# Reading mutations in a nanobody against a RelE/StbE toxin

The surface covered by this nanobody combines helices, strands and connecting loops. It belongs to a type II toxin-antitoxin system mRNA interferase toxin of the RelE/StbE family, from a Gammaproteobacteria bacterium. All structures and changes in binding described here are computed, and none has been measured.

Target sequence: MLMSSMIVSNDECYGTYHREAKRKGPRKPPRQISSDEKYEENLENHNYSNDIVDEIKKITQLFIERKDTVLRSNHNAHELDGPLIGFSSLHLYPSEYGDRDIVILYKIHRDDHVVLHKIGSHEYVYGKSKRK

Starting nanobody: QVQLQESGGGLEQAGDSLRLSCAASGLTSSTSAMGWFRQAPGKEREFVAYILRVIGLAYYTNSVKGRFTISRDNAKNTVYLQMNSLKPEDTAVYYCARRRRGRPNIYNPDNYYWGQGTQVTVSS

Predicted complex (target, then binder):
């Protein structure tokens, strides 16, 4: 059972071209993606522009293809602590300005399955718990 | 309450096309991502396709990739499954599915509410 960020198809990393596999060396299968109900609700309510939707799709594909170095370097993907221990987050864009303040809260289970939990502003995702 | 009504099943020959529809009523708008499963005689219900409502991401099982297309009409709260290049192995009862709250794994049949099912039969 497979999950893909592409509208049309599931990706098979180990079975490319749908031919007998002639590939050398081990490859990990593509990750599965699931969405929490809150994540889907966030997408509906934010009504993001097409360029932002395209970025969300690109990031979903990066998870599926296991491009974790790109997620860390370009999107500041990292594990969280404190009240959100056990979750990770990333930023769609390198600067946090206006309508580009978009964070994805997620969790990776056993390095195989990404569950997308929330998407929204820094304040929405991390909460308003601020102290001096 | 949410009700799911499938339609469009029937008897087809191999190579033909068929379009299934699933209308959702009862308006649970915030969690309206929907999909299709199918169950062949003597087999377990299996994932076919799933579509997120807002951004149009669609997921397919490998055996239908390139032949089936899931789409949606949000104004009508309706999801479609366009089934092209039908094969006898596509013969099954097709179930419209809507995900249960708090159940993030989209591949687990236990995480869904189901429609009544519509029979698709493909003869060689």
């Amino acid at each position: 059972m497979l999950m893909s960020s592409m509208i049309v198809s599931n990706d098979e990393c180990y079975g490319t071209y749908h031919r007998e596999a002639k590939r050398k060396g081990p490859r990990k299968p593509p990750r599965q993606i699931s969405s929490d109900e809150k994540y889907e609700e966030n997408l509906e309510n934010h009504n993001y522009s097409n360029d932002i939707v395209d970025e969300i799709k690109k990031i979903t594909q990066l998870f599926i293809e296991r491009k974790d170095t790109v997620l860390r370097s370009n999107h500041n993907a990292h594990e969280l602590d404190g009240p959100l221990i056990g979750f990770s987050s990333l930023h769609l864009y390198p600067s946090e300005y206006g309508d580009r303040d978009i964070v994805i809260l997620y969790k990776i289970h056993r390095d195989d399955h990404v569950v997308l939990h929330k998407i929204g502003s820094h304040e929405y995702v991390y909460g308003k718990s601020k102290r001096k | 309450q949410v009700q799911l009504q499938e339609s469009g099943g029937g008897l087809e020959q191999a190579g033909d096309s068929l379009r299934l529809s699933c209308a959702a009523s009862g308006l649970t708008s915030s969690t309206s991502a929907m999909g299709w499963f199918r169950q062949a005689p003597g087999k377990e219900r299996e994932f076919v396709a799933y579509i997120l409502r807002v951004i149009g991401l669609a997921y397919y099982t490998n055996s239908v990739k390139g032949r089936f297309t899931i789409s949606r009409d949000n104004a009508k709260n309706t999801v479609y499954l366009q089934m092209n290049s039908l094969k006898p192995e596509d013969t099954a009862v097709y179930y419209c599915a809507r995900r249960r709250r708090g159940r993030p794994n989209i591949y687990n049949p236990d995480n869904y509410y189901w429609g009544q099912g519509t029979q698709v039969t493909v003869s060689s």

Numbering runs sequentially along each chain, without an antibody scheme. Mutations are always in the binder, and each variant is compared with the baseline, the best design up to that point.

## 1. Binder positions 50 and 99

Q: What happens with Y50H in CDR2 and R99K in CDR3?

A: The predicted effect is about neutral, and the starting design remains the baseline. The mutations keep a polar ring at 50 and a positive charge at 99. Neither design is placed reliably on the target, so there are no contacts to compare.

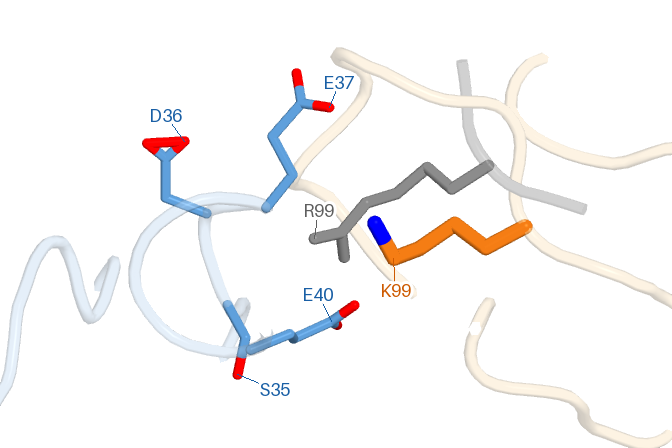
R99K near target S35, D36, E37 and E40, with the old side chain gray, the new one orange and target residues blue. Throughout, dashed lines are the polar contacts of just the one model drawn; the text follows the consensus of the predictions, so the two can differ.

## 2. Binder positions 30 and 99

Q: How does S30Y in CDR1 fare together with R99T?

A: This variant comes out behind in the prediction and is set aside. It adds a large ring to CDR1 and removes a charge from CDR3, but with the binding mode uncertain before and after, contacts cannot explain the decline.

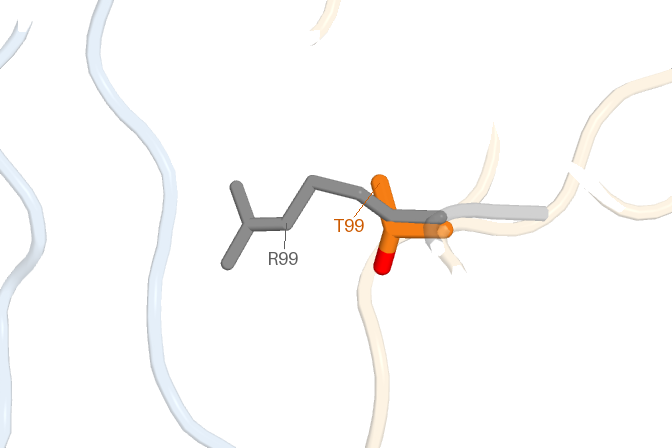
R99T, with the old binder laid onto the new pose and no target residue close enough to draw.

## 3. Binder positions 30 and 107

Q: What follows from S30N and the CDR3 mutation Y107F?

A: The result is a poorer predicted binder, so the baseline stays. Position 30 gains an amide and position 107 loses a hydroxyl. Again there is no dependable placement from which to read a cause.

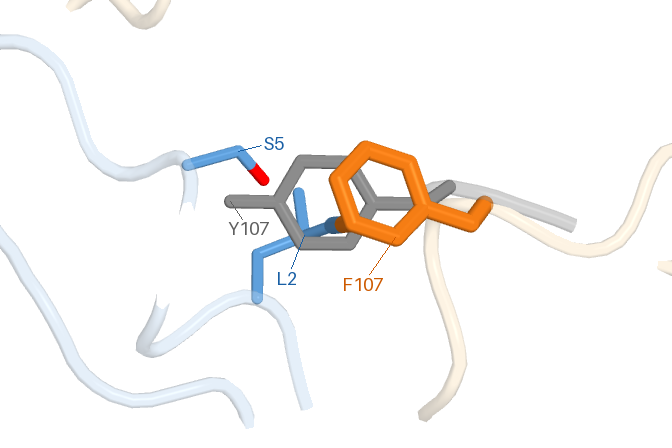
Y107F near target L2 and S5, with the old binder laid onto the new pose.

## 4. Binder positions 55 and 56

Q: What do the neighboring CDR2 mutations I55Y and G56Y do?

A: The pair comes out ahead in the prediction and becomes the baseline. The previously unsettled nanobody now has a defined position. Binder Y55 lies against target L43, Y48 and V53 and hydrogen bonds to the backbone of target L43, H46 and Y48, where a helix runs into a loop.

Tyrosine offers a broad nonpolar face with a polar tip, which isoleucine lacks. Binder Y56 makes no lasting target contact, so Y55 looks the likelier contributor, although this variant does not separate them.

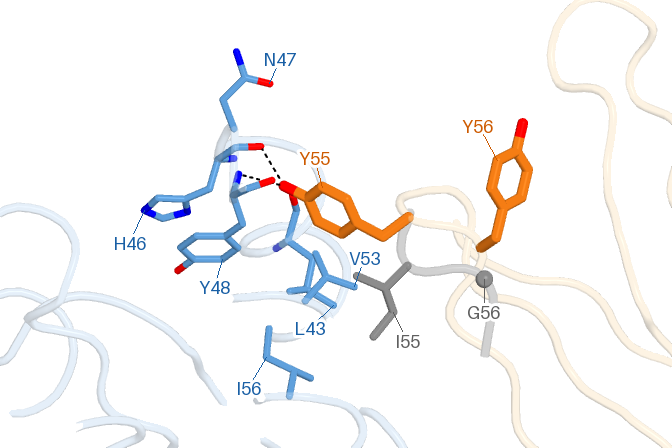
I55Y and G56Y with target L43, H46, N47, Y48, V53 and I56.

## 5. Binder positions 50 and 55

Q: How does CDR2 respond to Y50F and Y55F?

A: The predicted effect is negative, and both tyrosines stay. In the baseline, binder Y50 hydrogen bonds to target E40, while binder Y55 bonds to the backbone of target L43, H46 and Y48. Phenylalanine keeps each ring without its hydroxyl, and the placement becomes uncertain. Lost hydrogen bonding is a plausible cause, but either position could be responsible.

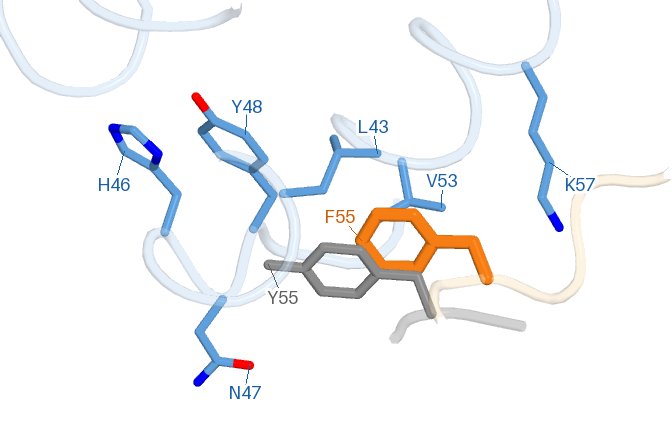
Y55F with target L43, H46, N47, Y48, V53 and K57.

## 6. Binder position 107

Q: What is the effect of Y107V in CDR3?

A: Valine makes a poorer predicted binder and is not kept. Binder Y107 rests against target Q32 and I33 on a strand and hydrogen bonds to the I33 backbone. With valine, the complex is no longer modelled with confidence. A short, branched side chain probably cannot cover the same stretch of strand.

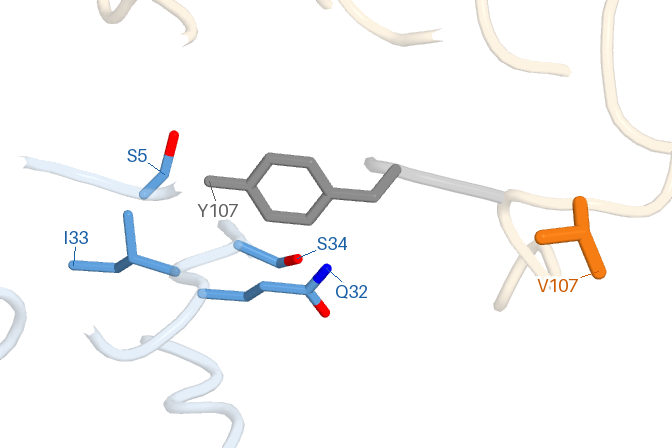
Y107V, laid onto the earlier design's pose, with target S5, Q32, I33 and S34.

## 7. Binder positions 52 and 106

Q: Where do L52K in CDR2 and I106F in CDR3 leave the design?

A: It comes out far behind in the prediction, and the baseline holds. Binder L52 sits against target E40, and binder I106 touches target S34 and bonds to it through its own backbone. The variant has no trustworthy placement.

Lysine might seem a natural partner for glutamate, but leucine may be providing a close fit that a flexible, charged chain cannot. Alternatively, phenylalanine may crowd the strand.

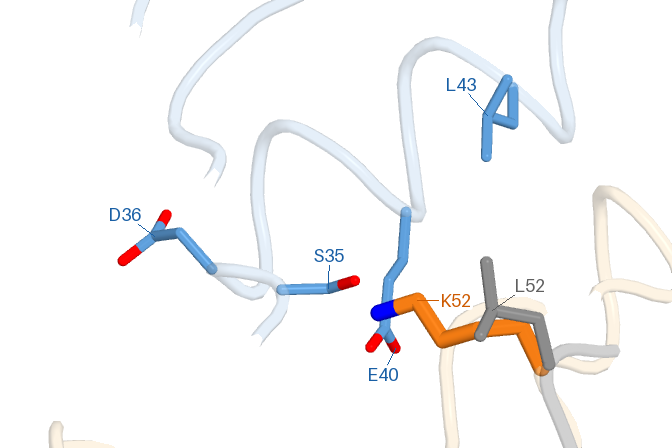
L52K, laid onto the earlier design's pose, with target S35, D36, E40 and L43.

## 8. Binder position 104

Q: What does P104T do in CDR3?

A: The predicted effect is positive, and T104 joins the baseline. Like the proline, the threonine hydrogen bonds through its backbone to target S34. It also reaches target V115 on another strand, and the nanobody shifts. The added contact may help, as may freeing the loop from proline's rigid ring.

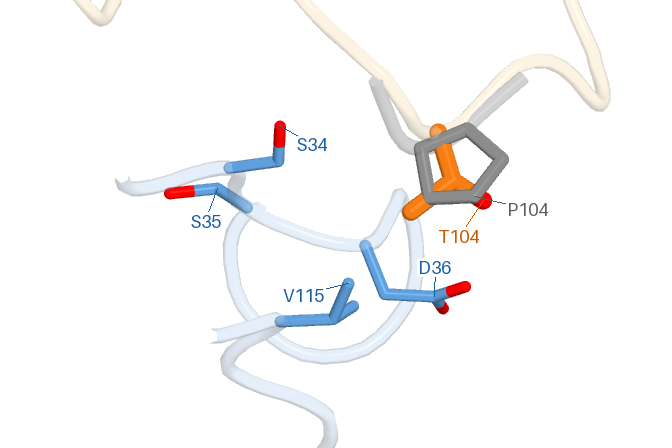
P104T with target S34, S35, D36 and V115.

## 9. Binder positions 99 and 101

Q: How do R99E and R101K in CDR3 compare with the baseline?

A: They give a much poorer predicted binder, and both arginines are retained. Binder R99 forms a salt bridge with target E40 and hydrogen bonds to the backbone of target S35, while binder R101 leans on target E37. After mutation, the binding mode is unresolved. Glutamate at 99 would face a like charge, making repulsion a likely cause, though R101K may contribute.

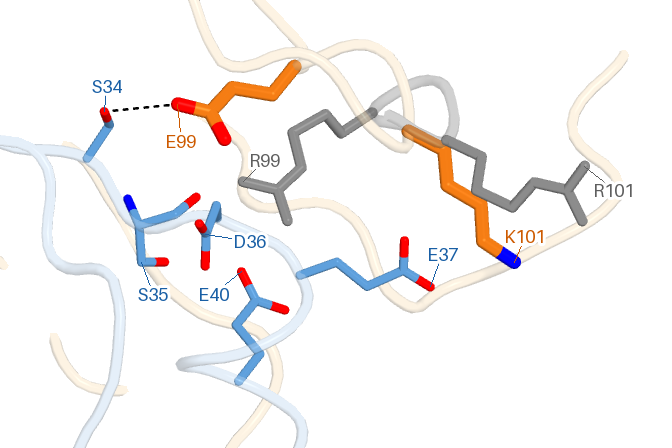
R99E and R101K with target S34, S35, D36, E37 and E40.

## 10. Binder positions 55 and 57

Q: What comes of combining Y55F with L57W in CDR2?

A: The predicted effect is strongly negative, so neither is adopted. Binder Y55 loses the hydroxyl available for bonding to the target backbone, and binder L57, which lies against target K57, becomes much bulkier. No reliable placement remains. Missing hydrogen bonds, crowding or both could account for this.

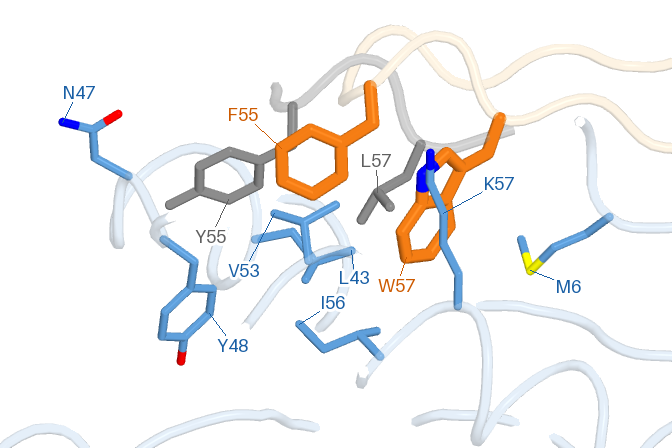
L57W and Y55F with target M6, L43, N47, Y48, V53, I56 and K57.

## 11. Binder position 57

Q: What about L57I by itself?

A: Isoleucine comes out ahead in the prediction and enters the baseline. It touches target K57 just as leucine does, but the nanobody shifts and the backbone of binder Y55 gains a hydrogen bond to that lysine. Branching nearer the main chain may seat CDR2 more favorably against the helix, so the benefit could be indirect.

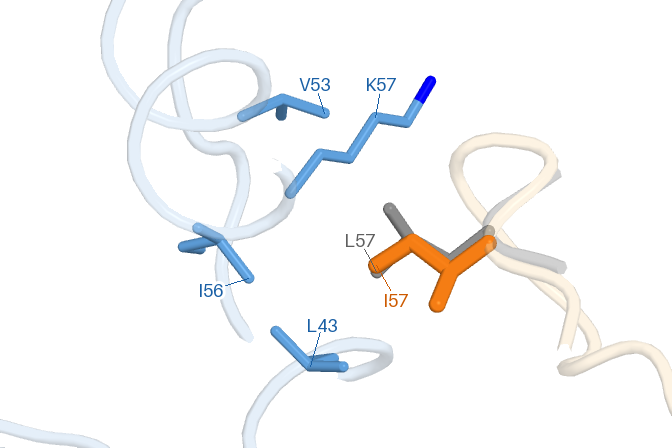
L57I with target L43, V53, I56 and K57.

## 12. Binder position 55

Q: How does Y55L fare in CDR2?

A: This variant is a far poorer predicted binder, and Y55 stays. The tyrosine fits against target L43, Y48 and V53, bonds to the backbone of target L43, H46 and Y48, and uses its own backbone to engage target K57. With leucine, the placement is in doubt. Nonpolar character alone seems insufficient without tyrosine's reach, ring and hydroxyl.

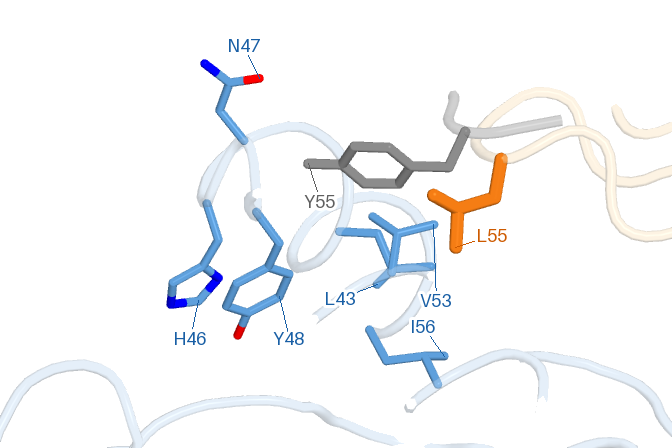
Y55L with target L43, H46, N47, Y48, V53 and I56.

## 13. Binder positions 55 and 109

Q: What happens when Y55L is paired with P109Q in CDR3?

A: The pair falls far behind in the prediction and is dropped. Binder P109 has no persistent target contact, and glutamine there does not restore a dependable placement. Since Y55L alone causes a large decline, the loss of the tyrosine's interactions is probably explanation enough.

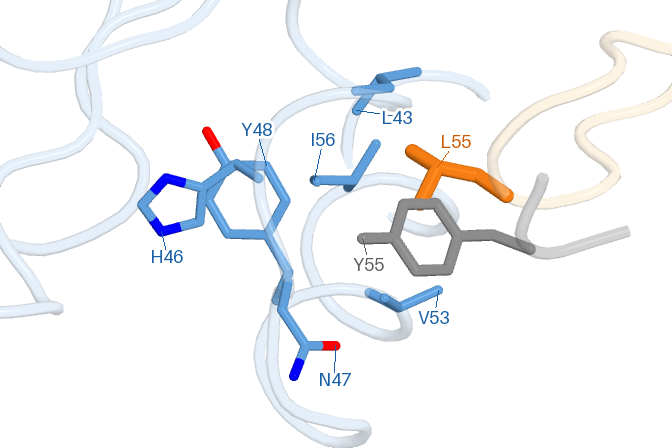
Y55L, laid onto the earlier design's pose, with target L43, H46, N47, Y48, V53 and I56.

## 14. Binder position 107

Q: What does Y107L do in CDR3?

A: Its predicted effect is large and negative, leaving the baseline unchanged. Leucine touches target H113, but gives up the tyrosine's contacts with target Q32 and I33, including the hydrogen bond. The nanobody moves, binder R53 loses touch with target E44, and binder I106 loses its backbone bond to target S34. Together with Y107V, this suggests that the tyrosine helps position the wider interface.

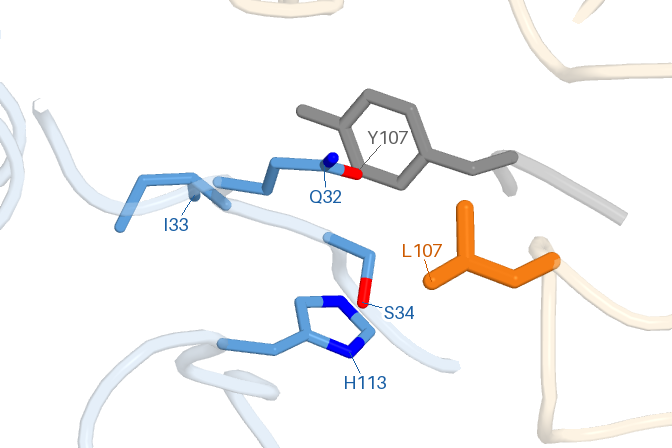
Y107L with target Q32, I33, S34 and H113.

## 15. Binder position 55

Q: How does the design respond to Y55R in CDR2?

A: Arginine makes a much poorer predicted binder and is not carried forward. In a shifted arrangement, it hydrogen bonds to target N50 and the backbone of target Y48. However, the tyrosine's close fit against target L43, Y48 and V53 disappears, as do its bonds to target L43, H46 and K57. This site appears to need nonpolar contact and hydrogen bonding together.

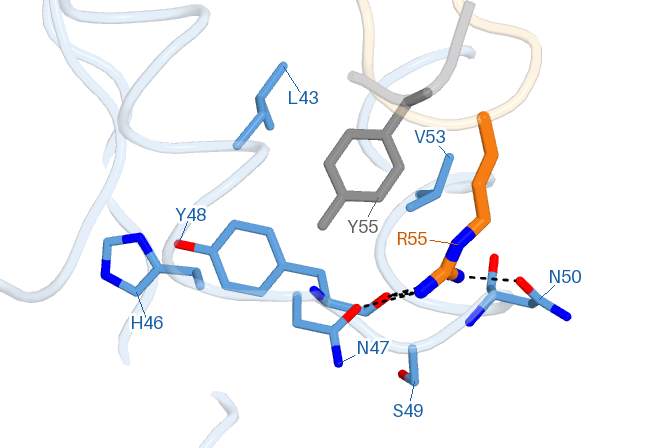
Y55R with target L43, H46, N47, Y48, S49, N50 and V53.

## 16. Binder positions 32 and 103

Q: What results from S32N in CDR1 with R103G in CDR3?

A: This is a better predicted binder and becomes the baseline. Binder S32 has no steady partner, whereas the longer N32 touches target E44 and hydrogen bonds to it, a suitable pairing of amide and carboxylate. Neither residue at 103 keeps in contact with the target, though glycine could change how the loop bends, so credit cannot be assigned to one mutation.

The gain comes even though binder Y55 loses its bond to the target L43 backbone and binder T104 leaves target V115.

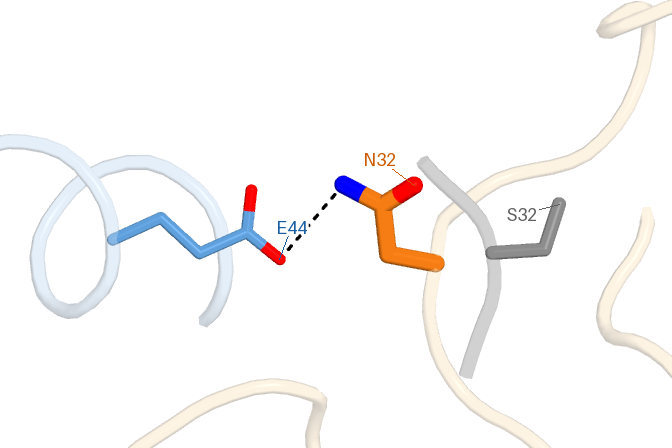
S32N beside target E44.

## The resulting design

The best design carries S32N, I55Y, G56Y, L57I, R103G and P104T. It comes out far ahead of the start in the prediction, with a confidently modelled interface.

Final nanobody: QVQLQESGGGLEQAGDSLRLSCAASGLTSSTNAMGWFRQAPGKEREFVAYILRVYYIAYYTNSVKGRFTISRDNAKNTVYLQMNSLKPEDTAVYYCARRRRGGTNIYNPDNYYWGQGTQVTVSS

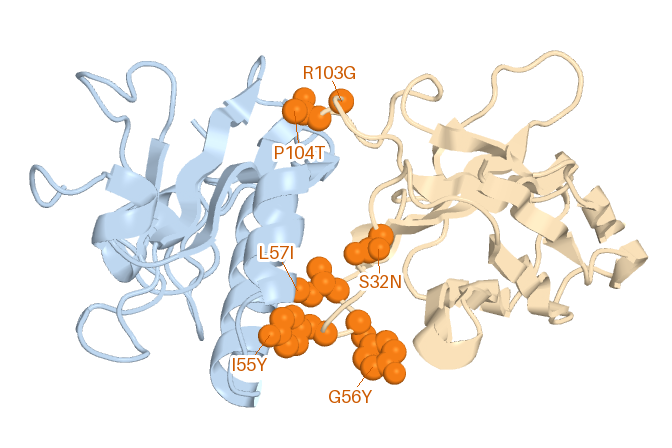
The whole final complex, with the target pale blue, the binder pale orange and side chains that differ from the start as orange spheres.

## What this target wants from a binder

The predictions favor tyrosine at binder position 55, with its ring against target L43, Y48 and V53 and hydrogen bonds to the loop backbone. They also favor tyrosine at 107, along the target strand at Q32 and I33. Leucine or arginine at 55, and valine or leucine at 107, each do worse as single mutations.

The acidic helix bearing target E37, E40 and E44 appears to suit positive charges and hydrogen bond donors. Binder R101 and R99 form salt bridges with E37 and E40 respectively, binder Y50 bonds to E40, and binder N32 bonds to E44. The evidence here comes from paired mutations, so it is less specific.

Shape also seems to count. The predictions prefer isoleucine to leucine at binder 57, beside target K57, and threonine to proline at 104, where the CDR3 backbone meets target S34. With less certainty, they discourage removing the hydroxyls at 50 and 55, placing an acid at 99 or a lysine at 52, and adding bulky rings at 57 or 106.